Nanobody replacements against a THUMP domain

The target is the THUMP domain of the probable tRNA sulfurtransferase from Lactococcus lactis subsp. cremoris.

Target sequence: AEVSNRLTKVFGIQNFSPSIKVEKSMPIIKKEVVALFKEIYSEGQTFKIATRRADHNFELDSTELNIALGDVVFDNFSYAKVQMKKPDITLRVEIRQDATYLSFED

Starting nanobody, numbered sequentially along the chain: EVKLVESGGGLVQPGGSLRLSCAASGFTIRMYTLGWYRQTPGKQRDLVADIDYNGDTNYGDSVKGRFTISRDNTKNTVYLQMNSLKPEDTAVYYCAAEPYDSPEIKYWGQGTQVTVSS

A model of the two together, with the target as the first chain:
């Protein structure tokens, strides 16, 4: 949907981490993840993807989501590194009944 | 269909070398820790070596300095170079894949026999 694909970003505000609402489609989710990462990523930073599925009927489970989205980040930002404890960037993905919600914190 | 297929095993004399390969199909290995395990009859599978998604390696004490694990994400394959082989290295060698966000192995290969004997 037109409004659902418009990105609203709030950098550096951890207490207010507004979500970007996107369609529940892996191609769209991947595209929006890359776009968000491009806006916030600086070379040398580490990252983690943290997914949560309120909609358990979604096509991928949390591990499959984490892997697929990690792959797309590495495809577009080849110097990135994963760090599970205290990463520089956590990209949050929540699959809800109505939509996908993307956010991040640093 | 997800598969891990090992190859390169065989019979070799003590002091010899072998190179094992493990080709993955049905998934890409980029976001997995890949490992080699070995098992002798009646015993549990022991870690030989692993290599994580960042390229960091870990080796069992008995193989340090003799074995080298490597990965080639473009060929979807992980390797084990085994040098200075000893009779105690005789075992079935298994390839394994562990997702980066889970401490548990998700996929196992069927194994390849390595026999070190005169």
């Amino acid at each position: 949907a037109e409004v659902s694909n418009r990105l609203t970003k709030v950098f550096g505000i951890q207490n207010f981490s507004p979500s970007i609402k996107v369609e529940k489609s892996m191609p769209i989710i991947k595209k929006e993840v890359v776009a968000l990462f491009k806006e916030i990523y600086s070379e040398g930073q580490t990252f983690k993807i943290a997914t949560r599925r309120a909609d358990h009927n979604f096509e991928l489970d949390s591990t499959e989501l984490n892997i697929a989205l990690g792959d797309v980040v590495f495809d577009n930002f080849s110097y990135a590194k994963v760090q599970m404890k205290k990463p520089d960037i956590t990209l949050r993905v929540e699959i809800r009944q109505d939509a996908t919600y993307l956010s991040f914190e640093d | 269909e997800v598969k891990l297929v090992e190859s390169g095993g065989g019979l070799v004399q003590p002091g010899g070398s072998l190179r094992l390969s493990c080709a993955a199909s049905g998934f890409t290995i980029r976001m997995y820790t890949l490992g080699w395990y070995r098992q002798t009859p009646g015993k549990q599978r022991d870690l030989v070596a692993d290599i994580d998604y960042n390229g960091d390696t870990n080796y069992g004490d008995s193989v340090k300095g003799r074995f080298t694990i490597s990965r080639d994400n473009t060929k979807n394959t992980v390797y084990l170079q085994m040098n200075s082989l000893k009779p105690e290295d005789t075992a079935v060698y298994y390839c394994a894949a562990e997702p980066y966000d889970s401490p548990e192995i998700k996929y196992w290969g069927q194994g390849t026999q390595v026999t070190v004997s005169s």

All structures and effects on binding described here are computed, not measured.

Could the binder replacements Y32R and D101T weaken the interaction with the target?

Result: Yes, they likely weaken it, so the starting design remains the reference, the best design so far. In it, binder Y32 rests against target I67, while binder D101 meets target T63 and hydrogen-bonds to target N66. The mutant has no reliable predicted pose, and neither replacement can be blamed alone.

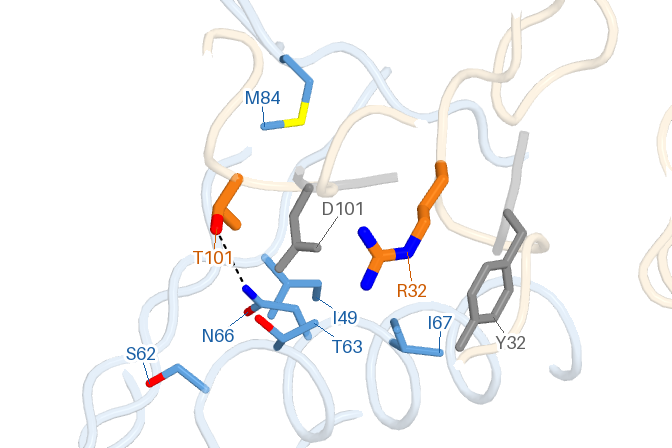
Y32R and D101T near target T63, N66 and I67, with old side chains gray, new ones orange and target residues blue. Throughout, dashed lines are the polar contacts of just the one model drawn; only those that persist from model to model count as bonds in the text.

Do M31R and Y100E improve binding?

Result: No, predicted binding is worse. Binder M31 lies against I67, G70, D71 and F74 on a target helix, and binder Y100 reaches target N66, I67, V82 and M84. The mutant cannot be placed confidently, but charges plausibly suit these largely nonpolar surfaces poorly.

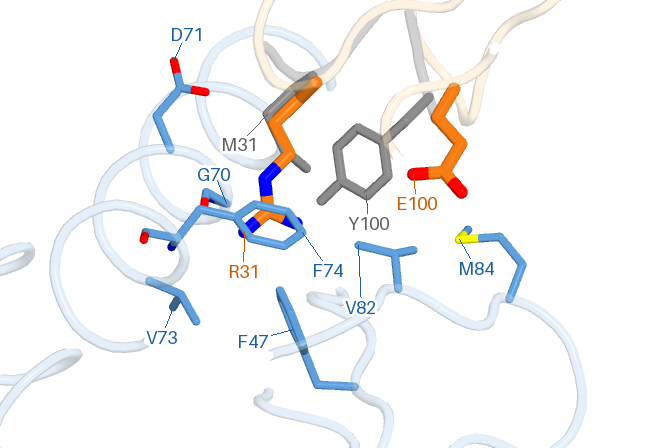
M31R and Y100E overlaid on the reference pose, near target G70, F74, V82 and M84.

Would Y32W with P99L tighten or loosen the grip on the target?

Result: Loosen it, by prediction. Binder Y32 and P99 sit against target I67 and T63, respectively. Larger side chains may not fit so close to the helix, though the mutant's pose is too uncertain to tell.

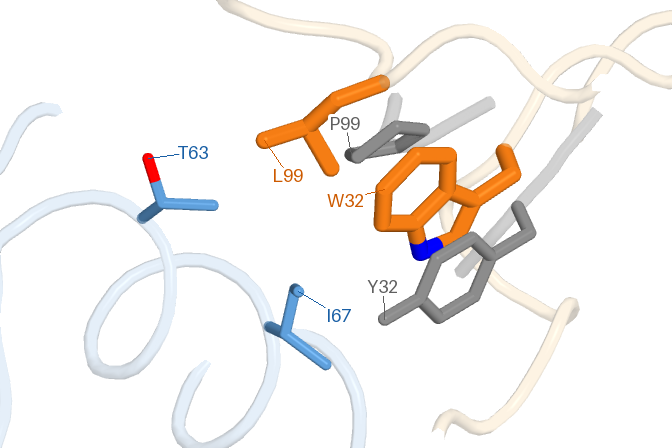
Y32W and P99L beside target T63 and I67.

Where does the mutant with M31Y and D101A stand in predicted binding?

Result: Behind the reference. Alanine cannot make binder D101's side-chain hydrogen bond to target N66, and a rigid tyrosine may fit over target G70 less easily than flexible methionine. No dependable pose emerges to check either idea.

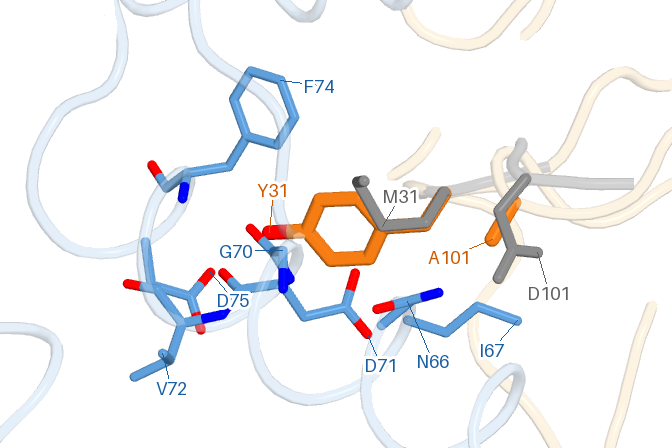
M31Y and D101A overlaid on the reference pose, near target N66, G70 and F74.

Could T28R and N58K weaken the interaction?

Result: Unlikely; they should strengthen it, and both enter the reference. Binder T28 hydrogen-bonds to target D71, whereas the longer R28 lies along D71 and forms a salt bridge with target D75. Position 58 makes no lasting contact before or after. Arginine's match to this acidic patch is therefore the likelier cause, although it is not tested alone.

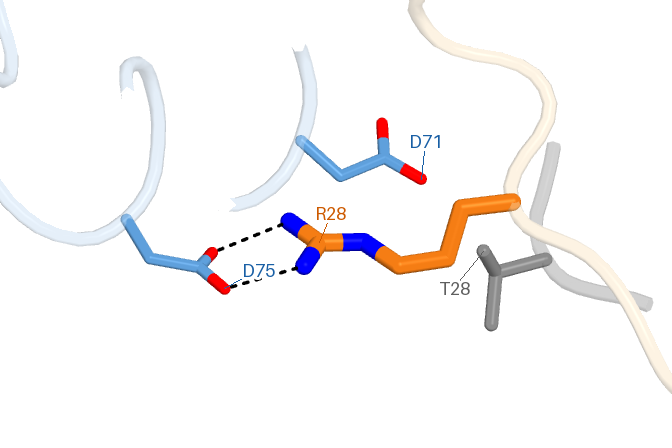
T28R beside target D71 and D75.

Do R28S and Y53F improve binding?

Result: No, they are expected to make it worse. Binder S28 only grazes target D71, and the salt bridge to target D75 is gone. Binder F53 keeps tyrosine's contact with target V82, but binder Y100 loses a hydrogen bond that the reference makes to the backbone of target I49. Either loss could matter.

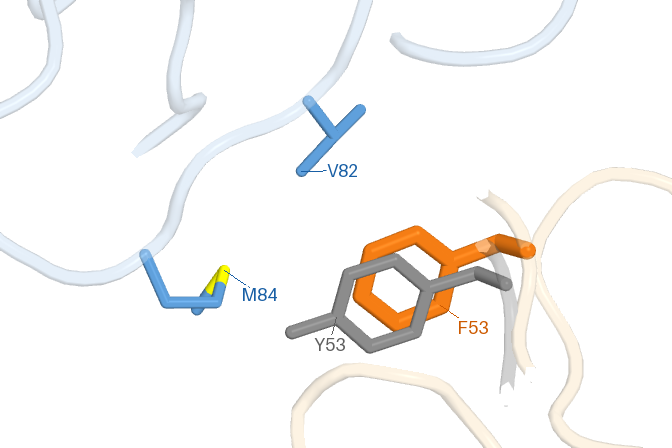
Y53F beside target V82 and M84.

Would R28K with M31G tighten or loosen the grip?

Result: Loosen it greatly, according to the prediction, which gives no trustworthy pose. Lysine keeps the charge that pairs with target D75 but has less reach. Glycine removes the side chain covering target I67, G70, F74 and V82, probably leaving a gap.

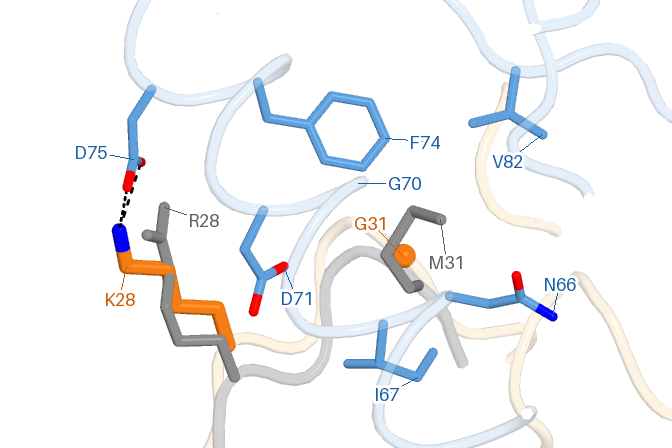
R28K and M31G near target I67, G70, F74 and D75.

How does the mutant with Y100M and K106R compare in predicted binding?

Result: It falls behind the reference. Binder Y100 hydrogen-bonds to the backbone of target I49 and contacts target N66, I67, V82 and M84; methionine retains only M84. Binder K106 skims target E64, and R106 skims target D61, T63 and E64, apparently too lightly to compensate.

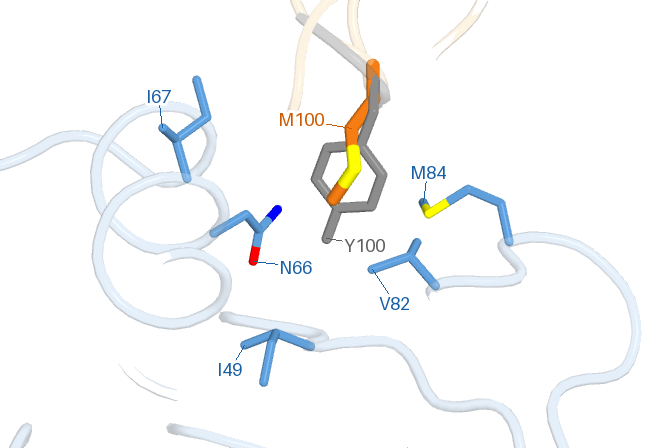
Y100M among target I49, N66, I67, V82 and M84.

Might R30I and D101N weaken the interaction?

Result: Unlikely; they should strengthen it, and both are carried forward. Binder I30 rests on target F74, as arginine does. Binder N101 gives up aspartate's contacts with target T63 and N66 for one with target M84. Packing is also lost between binder R28 and target D71, and between binder Y100 and target I67, so the contacts do not readily explain the gain.

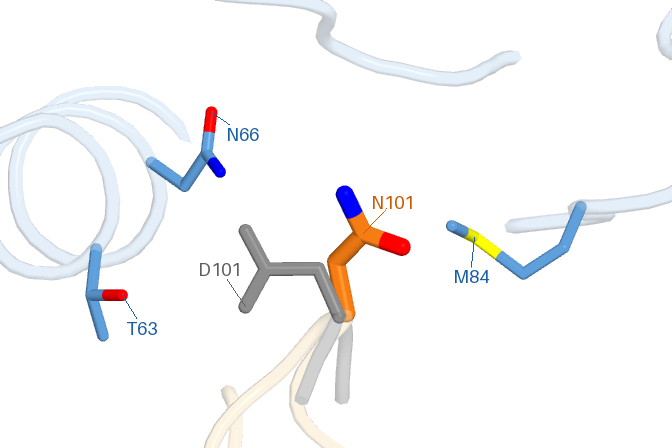
D101N near target T63, N66 and M84.

Do R28W and I30L improve binding?

Result: No, modelled binding is far worse, and the pose is unresolved. Tryptophan cannot reproduce binder R28's salt bridge to target D75. Leucine looks the milder change, keeping a nonpolar side chain where binder I30 meets target F74.

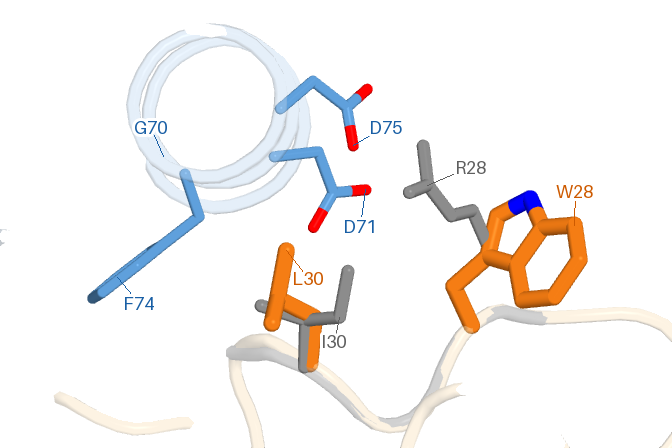
R28W and I30L overlaid on the reference pose, near target D71, F74 and D75.

Would N54W with Y100K tighten or loosen the grip?

Result: Loosen it sharply, by prediction. Binder N54 touches target K81 and V82 and hydrogen-bonds to the V82 backbone, while binder Y100 bonds to the backbone of target I49. The mutant's placement is uncertain, but bulk at 54 and charge at 100 could disrupt both attachments.

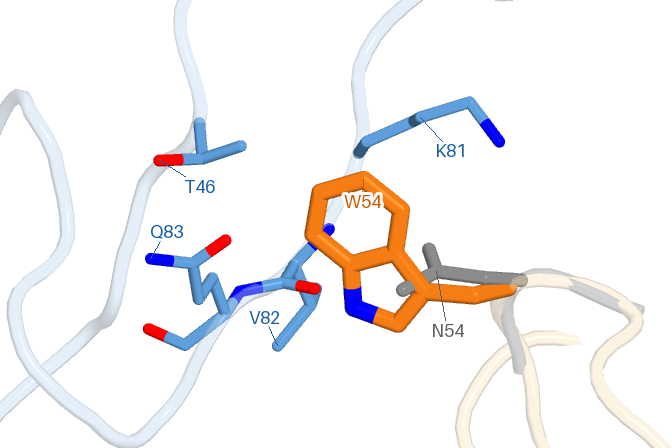
N54W overlaid on the reference pose, near target K81, V82 and Q83.

Where does the mutant with Y32F and Y53H stand in computed binding?

Result: Far behind the reference, with no reliable pose. Binder Y32 leans on target I67, and binder Y53 on target V82. The more polar histidine may suit valine poorly, or the Y32 hydroxyl may matter, but these contacts leave the size of the drop unexplained.

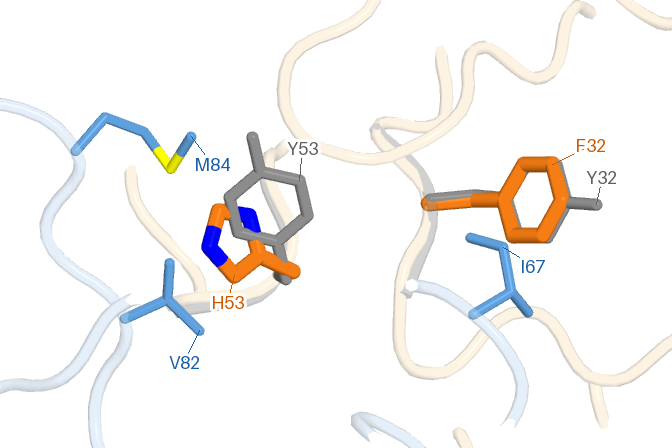
Y32F and Y53H overlaid on the reference pose, near target I67, V82 and M84.

Could I30R and Y53I weaken the interaction?

Result: Unlikely; they should strengthen it, and this mutant becomes the reference. The restored binder R30 still meets target F74, and binder I53 still meets target V82. Elsewhere, binder R28 regains target D71, and binder P99 and Y100 settle against target I67. Binder Y100 loses its bond to target I49, and binder N101 leaves target M84. Compact isoleucine may help the loops seat, though its effect is not isolated.

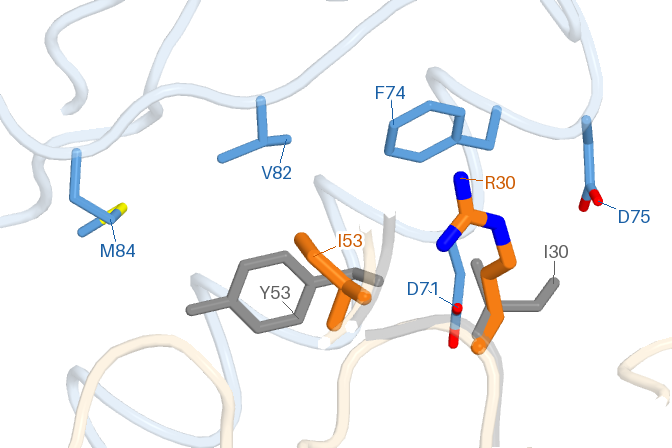
I30R and Y53I near target D71, F74 and V82.

Do M31Y and K58T improve binding?

Result: No, predicted binding is much worse, and the mutant cannot be positioned confidently. Binder K58 has no persistent target contact, whereas binder M31 fits against target I67, G70, D71 and F74. This repeat setback with M31Y suggests that the space there does not suit a ring.

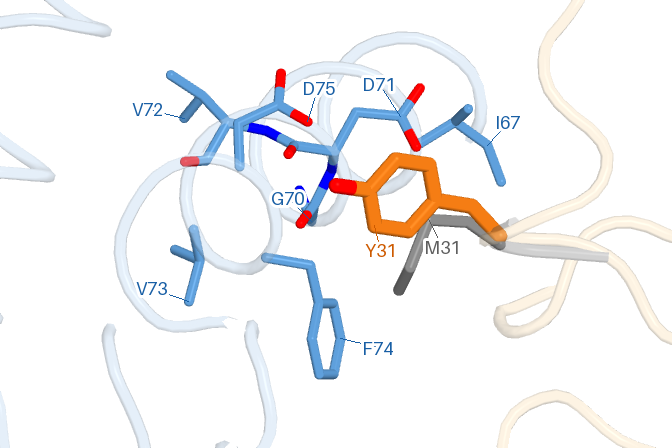
M31Y overlaid on the reference pose, near target I67, G70, D71 and F74.

Would R28S with M31L tighten or loosen the grip?

Result: They are expected to loosen it greatly. Binder L31 touches the same helix residues as methionine, but binder S28 holds neither target D71 nor D75. Binder R30 gains a salt bridge and a backbone hydrogen bond to target D71, seemingly a poor substitute. Losing R28 is the visible cost, though leucine's branched shape may contribute.

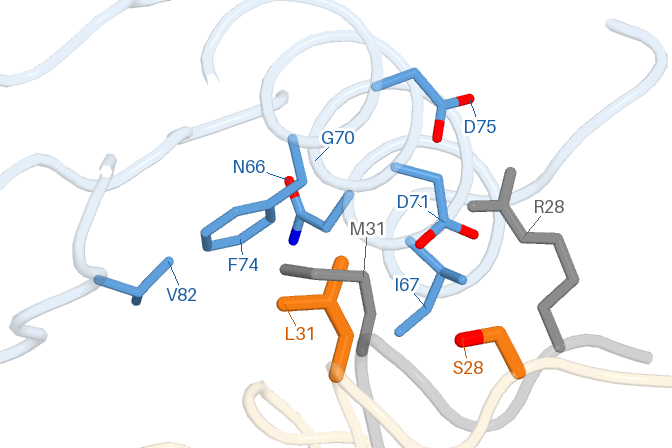
R28S and M31L near target I67, D71, F74 and D75.

Where does the mutant with M31W and N54Y stand in predicted binding?

Result: Far behind the reference. Large rings replace binder M31, which lies against the target helix, and binder N54, which bonds to the backbone of target V82. Crowding is plausible at both sites, but there is no firm pose to confirm it.

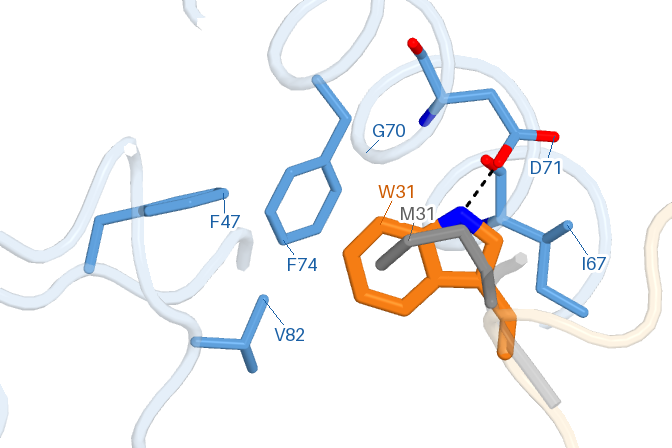
M31W near target I67, G70, F74 and V82.

Could R30L weaken the interaction?

Result: Unlikely; it should strengthen it, and L30 joins the reference. Binder R30 rests on target F74, while leucine only brushes target D71, F74 and D75, so the benefit may be indirect. Binder N54 now presses against target V82, and binder Y100 against target I49, recovering its backbone hydrogen bond. In exchange, binder M31 leaves target D71, and binder P99 and Y100 leave target I67.

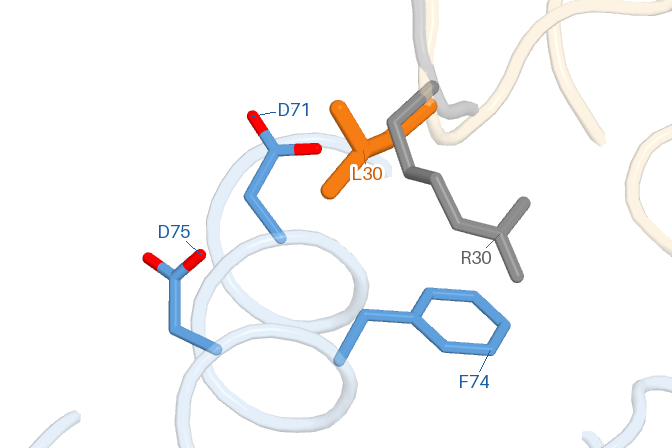
R30L beside target D71, F74 and D75.

Does Y100D improve binding?

Result: No, it makes predicted binding far worse. Binder Y100 engages target I49, N66, V82 and M84, whereas aspartate merely grazes target T63. The pose shifts: binder L30 moves onto target G70, F74 and V82, binder M31 loses target G70 and F74, and binder I53 loses target F74. This single replacement suggests that the tyrosine anchors the whole arrangement.

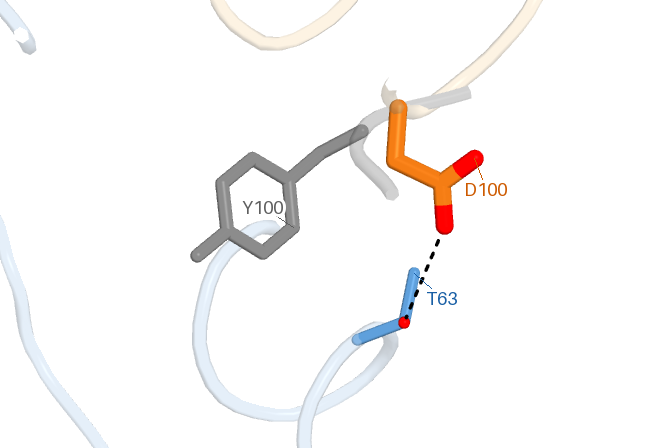
Y100D near target T63, with the old binder overlaid on the new pose.

The best design overall carries T28R, R30L, Y53I, N58K and D101N. It is predicted to bind far better than the start, with a confidently modelled interface.

Final sequence: EVKLVESGGGLVQPGGSLRLSCAASGFRILMYTLGWYRQTPGKQRDLVADIDINGDTKYGDSVKGRFTISRDNTKNTVYLQMNSLKPEDTAVYYCAAEPYNSPEIKYWGQGTQVTVSS

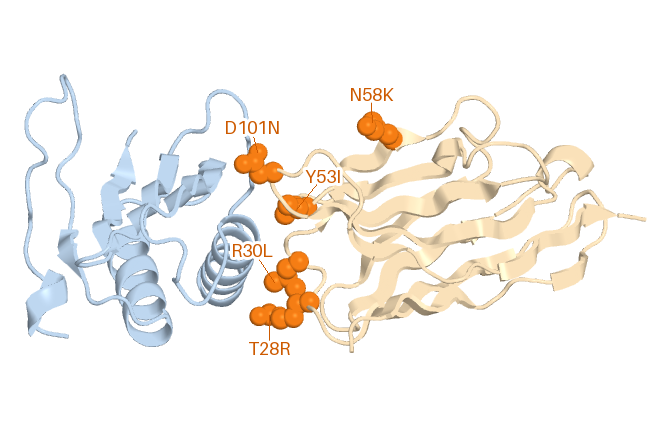
The final complex, with the target pale blue, the binder pale orange and side chains that differ from the start as orange spheres.

What does this target want from a binder?

The predictions favor tyrosine at binder position 100 in CDR3, where it can both pack among target I49, N66, V82 and M84 and hydrogen-bond to the I49 backbone. In CDR1 they favor arginine at 28 for the acidic target D71 and D75, flexible methionine at 31 across target I67, G70 and F74, and tyrosine at 32 against target I67. In CDR2 they favor nonpolar isoleucine at 53 against target F74 and V82, and small, polar asparagine at 54 for the V82 backbone. Binder P99 and N101 add contacts with target T63 and M84, respectively, and leucine is preferred to arginine at binder position 30 despite its light contact.

The predictions argue most directly against aspartate at binder position 100. They also disfavor other charged residues or methionine there, giving up R28 or Y32, rings at 31 or 54, and glycine or arginine at 31, although those warnings rest on paired replacements.